The target is an ATP-cone domain-containing protein from Candidatus Saccharibacteria.

Target sequence: MVDTMLVKRGGGLEAYDPAKLRSSLAAACKSVRAPEGEAETSAALAVARVERWLMGRPEVTTADIRRKAAEALVVYNPEAAYIYQQHKNIS

Starting nanobody, numbered sequentially rather than by an antibody scheme: QVQLQESGGGLVQPGGSLRLSCAASGSTSSIKYMGWYRQPPGKQREWVATILSNGEIAYADSVKGRFAISRDNAKNTVYLQMNDLKPEDTAVYYCNAGWSGGESWGQGTQVTVSS

All structures and outcomes here are computed predictions, and none has been confirmed by experiment.

The first step swaps the binder's Thr50 to Arg in CDR2 and Asn96 to Arg in CDR3, and the model finds the design far less likely to bind. Thr50 normally packs against target Thr41 and hydrogen-bonds to it, while Asn96 only grazes target Gly37. The variant has no reliable pose, but long, charged arginines plausibly crowd this close approach. The starting design remains the baseline.

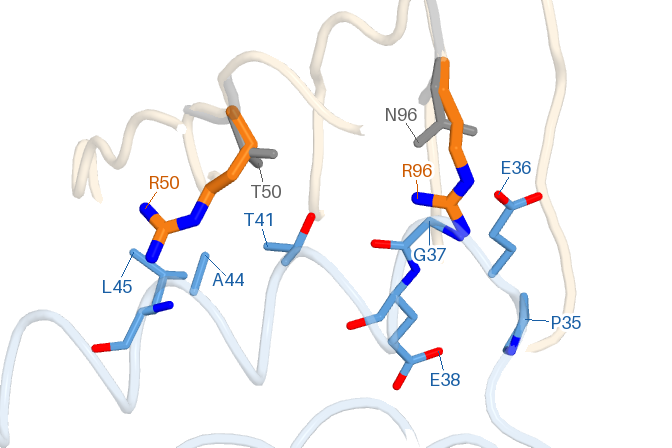
Thr50 to Arg and Asn96 to Arg, overlaid on the baseline pose near target Gly37 and Thr41, with old side chains gray, new ones orange and target residues blue. Each close-up shows one of several predicted models, with close polar atoms joined by dashes; the text counts only contacts that most of the models share.

Next, Tyr33 to Thr in CDR1 comes with Ile57 to Val in CDR2. Binding is predicted to be far less likely. Tyr33 lies on target Gly37 and Glu38 and hydrogen-bonds to the latter's backbone, whereas Ile57 just brushes target Leu45. Glycine leaves backbone exposed for a flat ring to cover, which threonine probably cannot do, though the new geometry is uncertain.

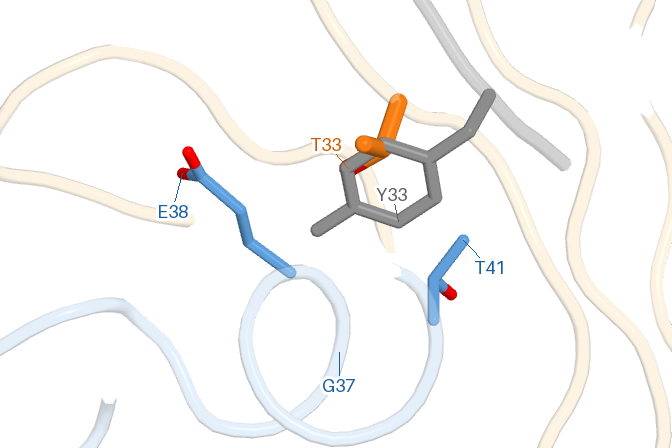
Tyr33 to Thr beside target Gly37, Glu38 and Thr41.

Combining Tyr33 to Lys, Thr50 to His and Glu56 to Ile makes the nanobody far less likely to bind, by the model, which cannot place it confidently. Besides replacing the ring and the threonine, this removes a carboxylate that forms a salt bridge with target Arg49 and a hydrogen bond with target Tyr76. Any of these losses could matter.

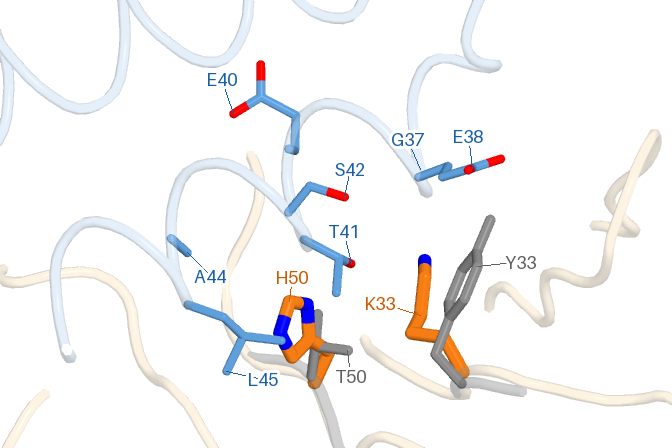
Tyr33 to Lys and Thr50 to His, overlaid on the baseline pose near target Glu38 and Thr41.

With Tyr33 to Val and Ile57 to Val, the design is predicted to be less likely to bind. Val57 brushes target Leu45 just as isoleucine does. Val33 packs against target Thr41 but gives up the tyrosine's contacts with Gly37 and Glu38, so the missing ring is the likelier cause.

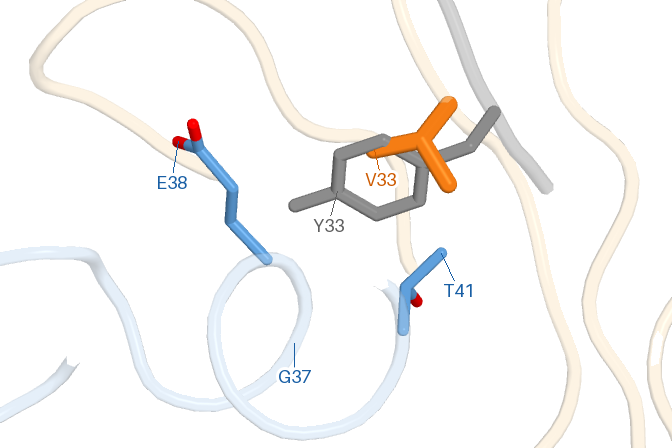
Tyr33 to Val with target Gly37, Glu38 and Thr41.

Ser30 to Ile, Asn54 to Ser and Gly102 to Ser, one in each CDR, make binding more likely in the model. Positions 30 and 54 have no lasting target contact before or after, and Ser102 only skims target Pro35. The gains appear elsewhere: Glu56 packs against target Leu45, the Gly101 backbone hydrogen-bonds to target Glu38, and Trp105 meets target Glu36. Replacing a flexible glycine may steady CDR3, though no swap is isolated. This becomes the baseline.

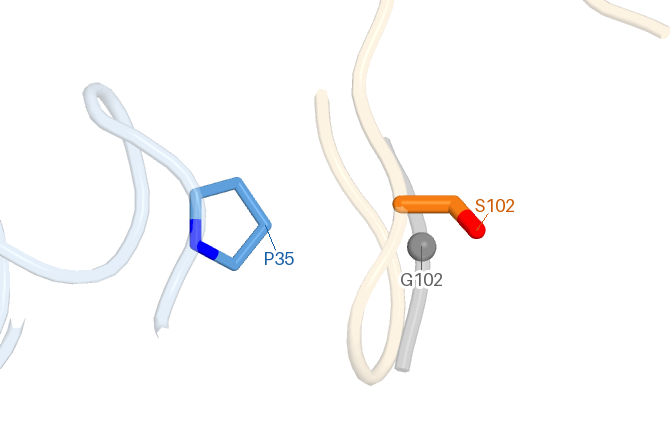
Gly102 to Ser next to target Pro35.

On that background come Glu56 to Val, Trp99 to Tyr and Gly101 to Tyr. The model rates the variant far less likely to bind and offers no dependable pose. In the baseline, Glu56 rests on target Leu45, Trp99 grazes target Glu38, and the Gly101 backbone bonds to that same glutamate. Tyrosine may disfavor a loop shape that glycine allows.

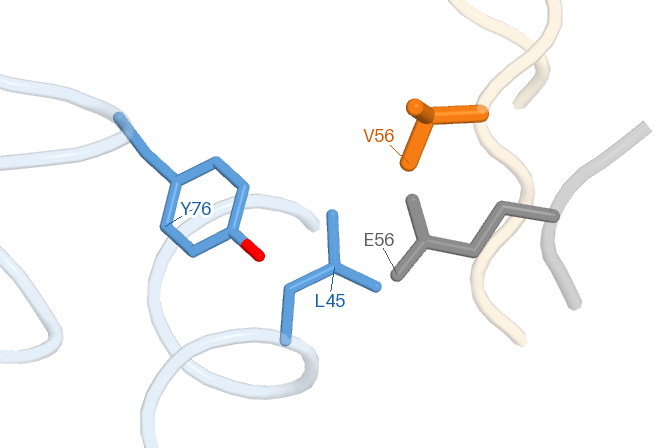
Glu56 to Val near target Leu45 and Tyr76.

Thr50 to Trp, Asn96 to Leu and Ser100 to Lys leave the design much less likely to bind, according to the prediction. Asn96 and Ser100 make only glancing contacts, with target Gly37 and Glu38 respectively. Without a trustworthy pose, the natural suspect is the bulky indole, put where a small hydroxyl-bearing side chain meets target Thr41.

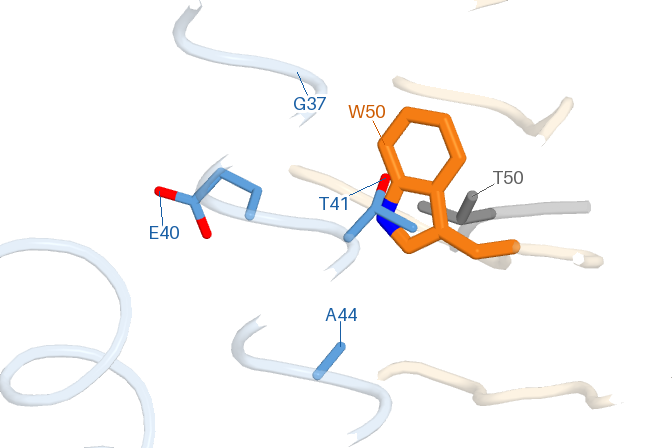
Thr50 to Trp among target Gly37, Glu40, Thr41 and Ala44.

The next step takes Tyr33 to His, Asn96 to Ile and Gly101 to Ser, and modelled binding becomes far less likely. His33 still packs against target Glu38, but loses the backbone hydrogen bond and the packing on target Gly37, which Ile96 merely skims. Ser101 brushes target Pro35 instead of bonding to Glu38. The framework suffers too: Arg45 and Trp105 lose their contacts with target Glu36, and Trp47 its packing on target Arg22.

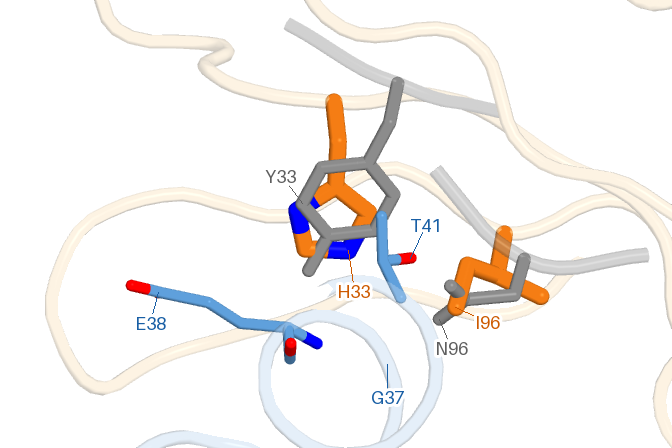
Tyr33 to His and Asn96 to Ile beside target Gly37, Glu38 and Thr41.

After Thr28 to Ile, Ile57 to Lys and Ser102 to Ile, the nanobody is more likely to bind, by the model. Their own contacts do not explain why: Ile28 has no steady partner, Lys57 grazes target Leu45, and Ile102 skims target Pro35 as serine does. Nearby, however, Thr50 gains packing on target Leu45, Glu56 packs against target Tyr76, and the Ser100 backbone bonds to target Glu38, suggesting better-seated loops. All three swaps enter the baseline.

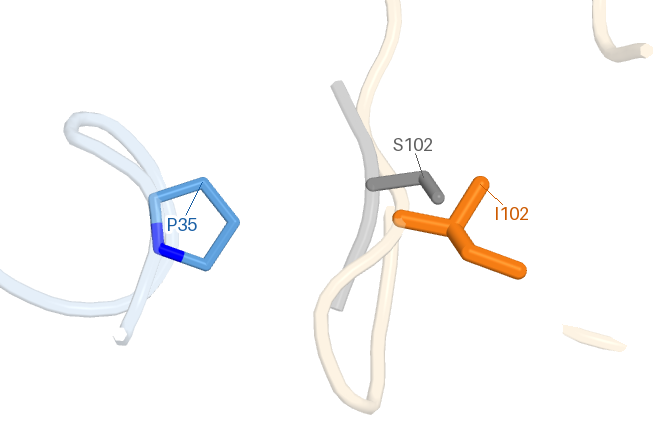
Ser102 to Ile next to target Pro35.

Lys57 to Trp, Ser100 to Thr and Glu103 to Tyr give a design predicted to be far less likely to bind. Tyr103 keeps the packing on target Pro35 and engages target Glu38, but drops the glutamate's hydrogen bonds to the target backbone at Glu36 and Gly37. These residues begin a helix, where exposed amides generally welcome a carboxylate. Trp57 makes only light contact, position 100 loses its backbone bond, and Thr50 loses its bond to target Thr41.

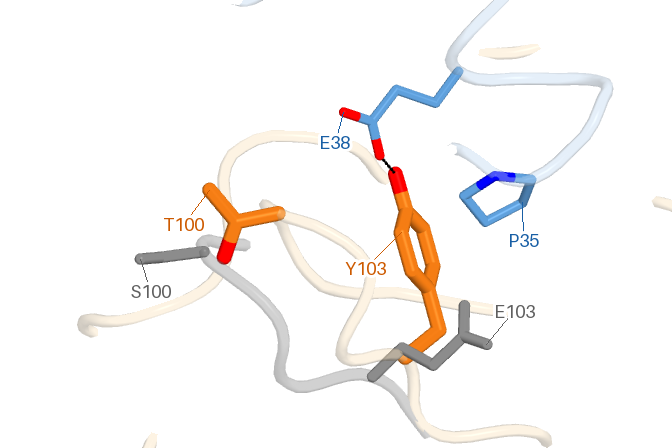
Glu103 to Tyr and Ser100 to Thr near target Pro35 and Glu38, with the old binder overlaid on the new pose.

With Tyr33 to Met, Gly101 to Leu and Glu103 to Pro, the model again finds binding far less likely. Met33 retains only packing on target Glu38, and neither Leu101 nor Pro103 holds a steady contact. The nanobody shifts, moving Trp47 from target Arg22 onto Gly37, Glu40 and Thr41, and breaking the salt bridge from Arg45 to target Glu36. The replaced residues apparently help set its orientation.

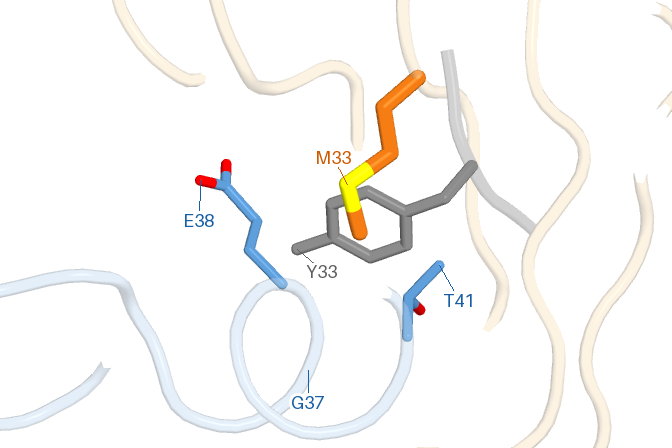
Tyr33 to Met beside target Gly37, Glu38 and Thr41.

Then come Tyr33 to Lys, Lys57 to Pro and Gly101 to Glu. The variant is computed to be far less likely to bind, with no settled pose. It lacks the ring covering target Gly37, Glu38 and Thr41. Proline may also distort CDR2, and Glu101 would bring a negative charge close to target Glu38.

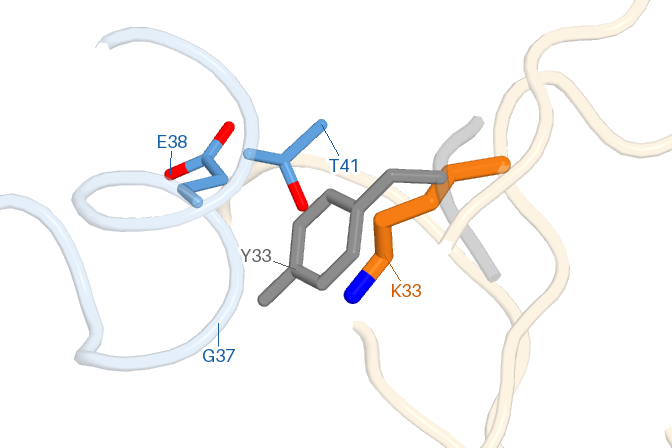
Tyr33 to Lys with target Gly37, Glu38 and Thr41.

Within CDR3 alone, Trp99 to Arg and Gly101 to Phe make predicted binding far less likely. Arginine might seem a good partner for target Glu38, which Trp99 hardly reaches, but no convincing complex emerges. The result fits a need for glycine at 101 to present its backbone to that glutamate, although the swap at 99 could contribute.

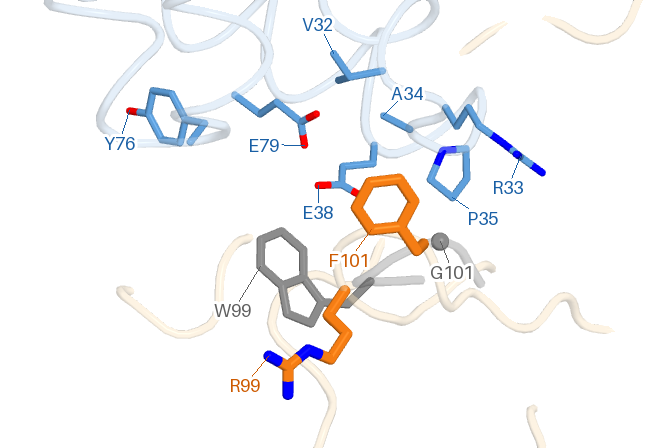
Trp99 to Arg and Gly101 to Phe near target Arg33, Pro35 and Glu38.

Tyr33 to Asn, Thr50 to Asn and Ile102 to Leu yield a nanobody far less likely to bind, by the model. Asn33 packs only on target Thr41, while Asn50 keeps the hydrogen bond there but loses target Leu45. Leu102 stays peripheral. New bonds, including a salt bridge from Glu56 to target Arg52, apparently cannot offset the lost packing and the CDR3 hydrogen bonds that go with it.

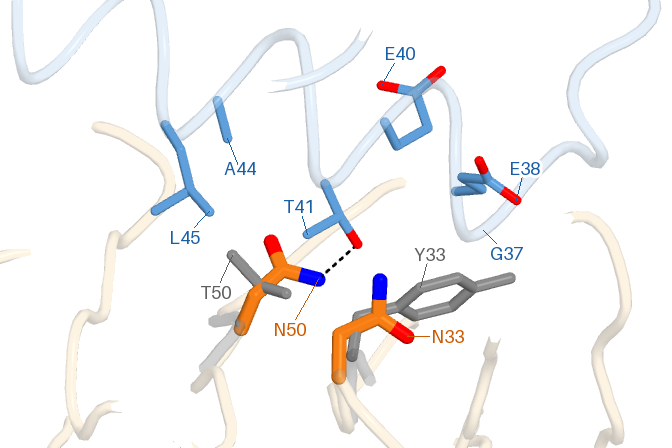
Tyr33 to Asn and Thr50 to Asn among target Gly37, Glu38, Thr41 and Leu45.

Pairing Tyr33 to Phe with Ser100 to Thr makes the design more likely to bind in the prediction. Phe33 covers target Gly37, Glu38 and Thr41 without the tyrosine's hydrogen bond, suggesting that the ring is what counts. Thr100 gives up the backbone bond to target Glu38. Meanwhile Tyr37 gains a bond to the backbone of target Gly37, and Glu103 trades the backbone of target Glu36 for that of Glu38. Both swaps are carried forward and share the credit.

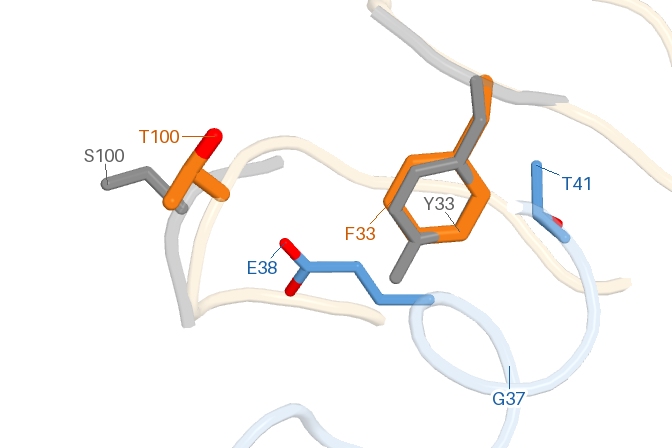
Tyr33 to Phe and Ser100 to Thr beside target Gly37, Glu38 and Thr41.

From this baseline, Thr50 to Asn, Ala58 to Trp and Glu103 to Thr make binding far less likely, says the model. With the pose unresolved, only the old contacts offer clues. Ala58 sits against target Ala44, probably leaving little room for tryptophan, and Thr103 lacks the reach and charge that glutamate brings to the target's helix start.

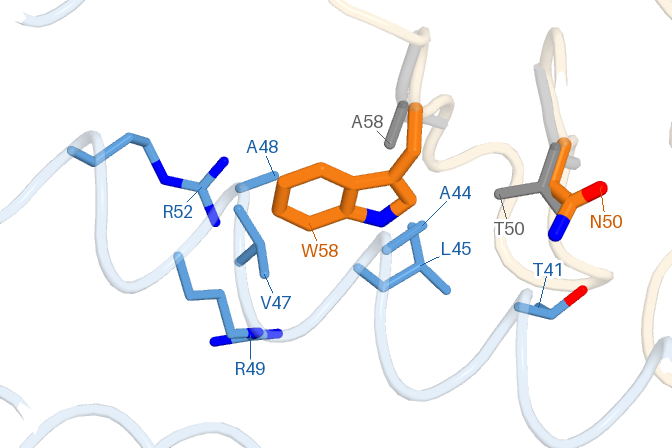
Thr50 to Asn and Ala58 to Trp, overlaid on the baseline pose near target Thr41, Ala44 and Leu45.

Phe33 to Lys with Lys57 to Arg is predicted to be far less likely to bind, and its placement is unreliable. The swap at 57 is conservative and affects only a light touch on target Leu45. Suspicion therefore falls on replacing the flat ring with a flexible, charged chain, even with target Glu38 nearby.

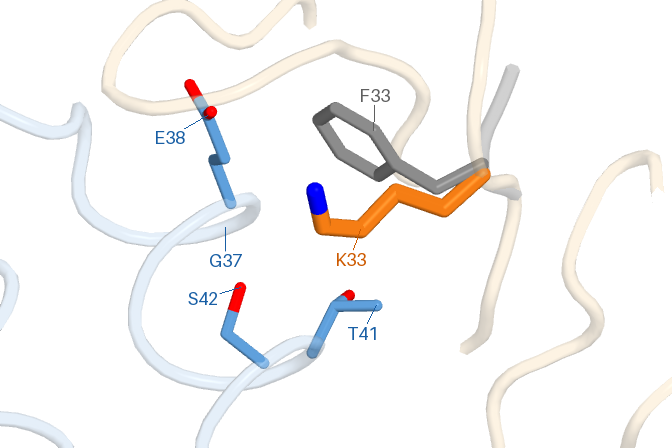
Phe33 to Lys, overlaid on the baseline pose near target Gly37, Glu38 and Thr41.

For Phe33 to Val, Thr50 to Lys and Leu52 to Met, the computed chance of binding is far lower. The original side chains together cover target Gly37, Glu38, Thr41 and Leu45, with Leu52 resting on the last. No clear pose results, but shrinking the ring and putting a charge in this patch would plausibly spoil the fit.

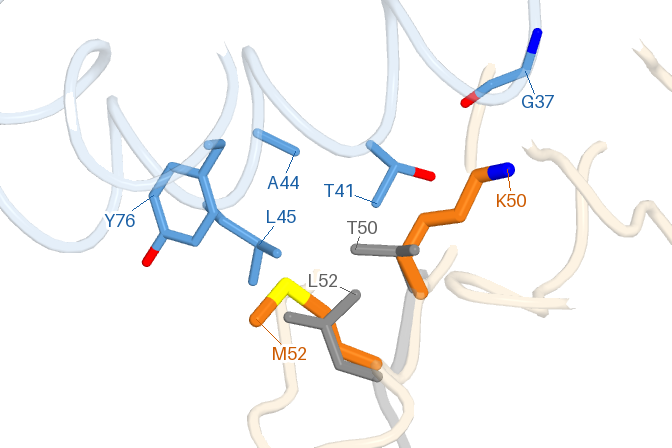
Thr50 to Lys and Leu52 to Met, overlaid on the baseline pose near target Thr41 and Leu45.

Phe33 to Asn, Glu56 to Thr and Glu103 to Tyr leave the nanobody far less likely to bind, by the model, with no credible pose. The ring goes, along with the carboxylate that engages target Arg49 and Tyr76 and the one that holds the target backbone at Gly37 and Glu38. Their separate costs cannot be told apart.

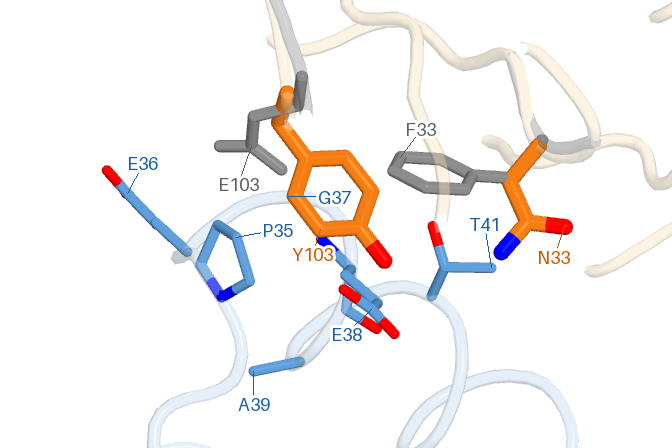
Phe33 to Asn and Glu103 to Tyr, overlaid on the baseline pose near target Pro35, Gly37 and Glu38.

The best design is thus the baseline carrying Ile28, Ile30, Phe33, Ser54, Lys57, Thr100 and Ile102, which the model rates far more likely to bind than the start.

Final sequence: QVQLQESGGGLVQPGGSLRLSCAASGSISIIKFMGWYRQPPGKQREWVATILSSGEKAYADSVKGRFAISRDNAKNTVYLQMNDLKPEDTAVYYCNAGWTGIESWGQGTQVTVSS

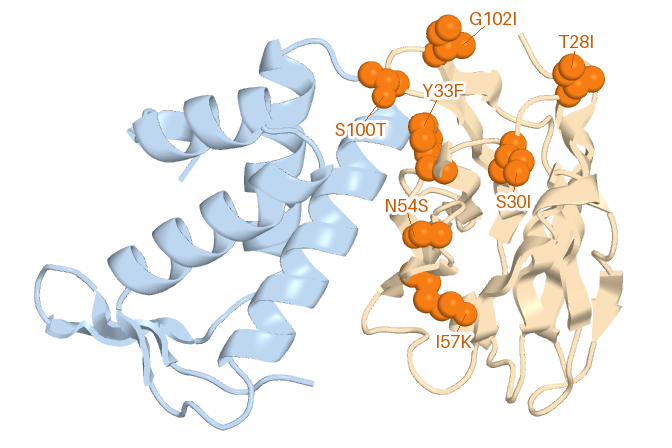
The final complex, with the target pale blue, the binder pale orange and side chains that differ from the start as orange spheres.

The predictions favor a binder that covers the target from Pro35 along the helix to Arg49. On the binder, that means Phe or Tyr at 33 over target Gly37 and Glu38, a small Thr50 bonding to target Thr41, and nonpolar Leu52 and Ala58 against target Leu45 and Ala44. Carboxylates suit both ends, with Glu103 at the helix's opening backbone and Glu56 at target Arg49 and Tyr76. Gly101 offers its backbone to target Glu38.

The framework, never varied here, adds salt bridges from Arg45 to target Glu36 and from Lys64 to target Glu51, plus aromatic packing from Tyr37, Trp47 and Trp105.

Because the swaps come in groups, single-position preferences remain inferences. Still, the predictions disfavor designs with a small, polar or flexible residue at 33, a larger one at 50, any side chain at 101, or no carboxylate at 56 or 103. They favor keeping that central chemistry while varying positions with little direct contact, such as 28, 30, 54, 57 and 102.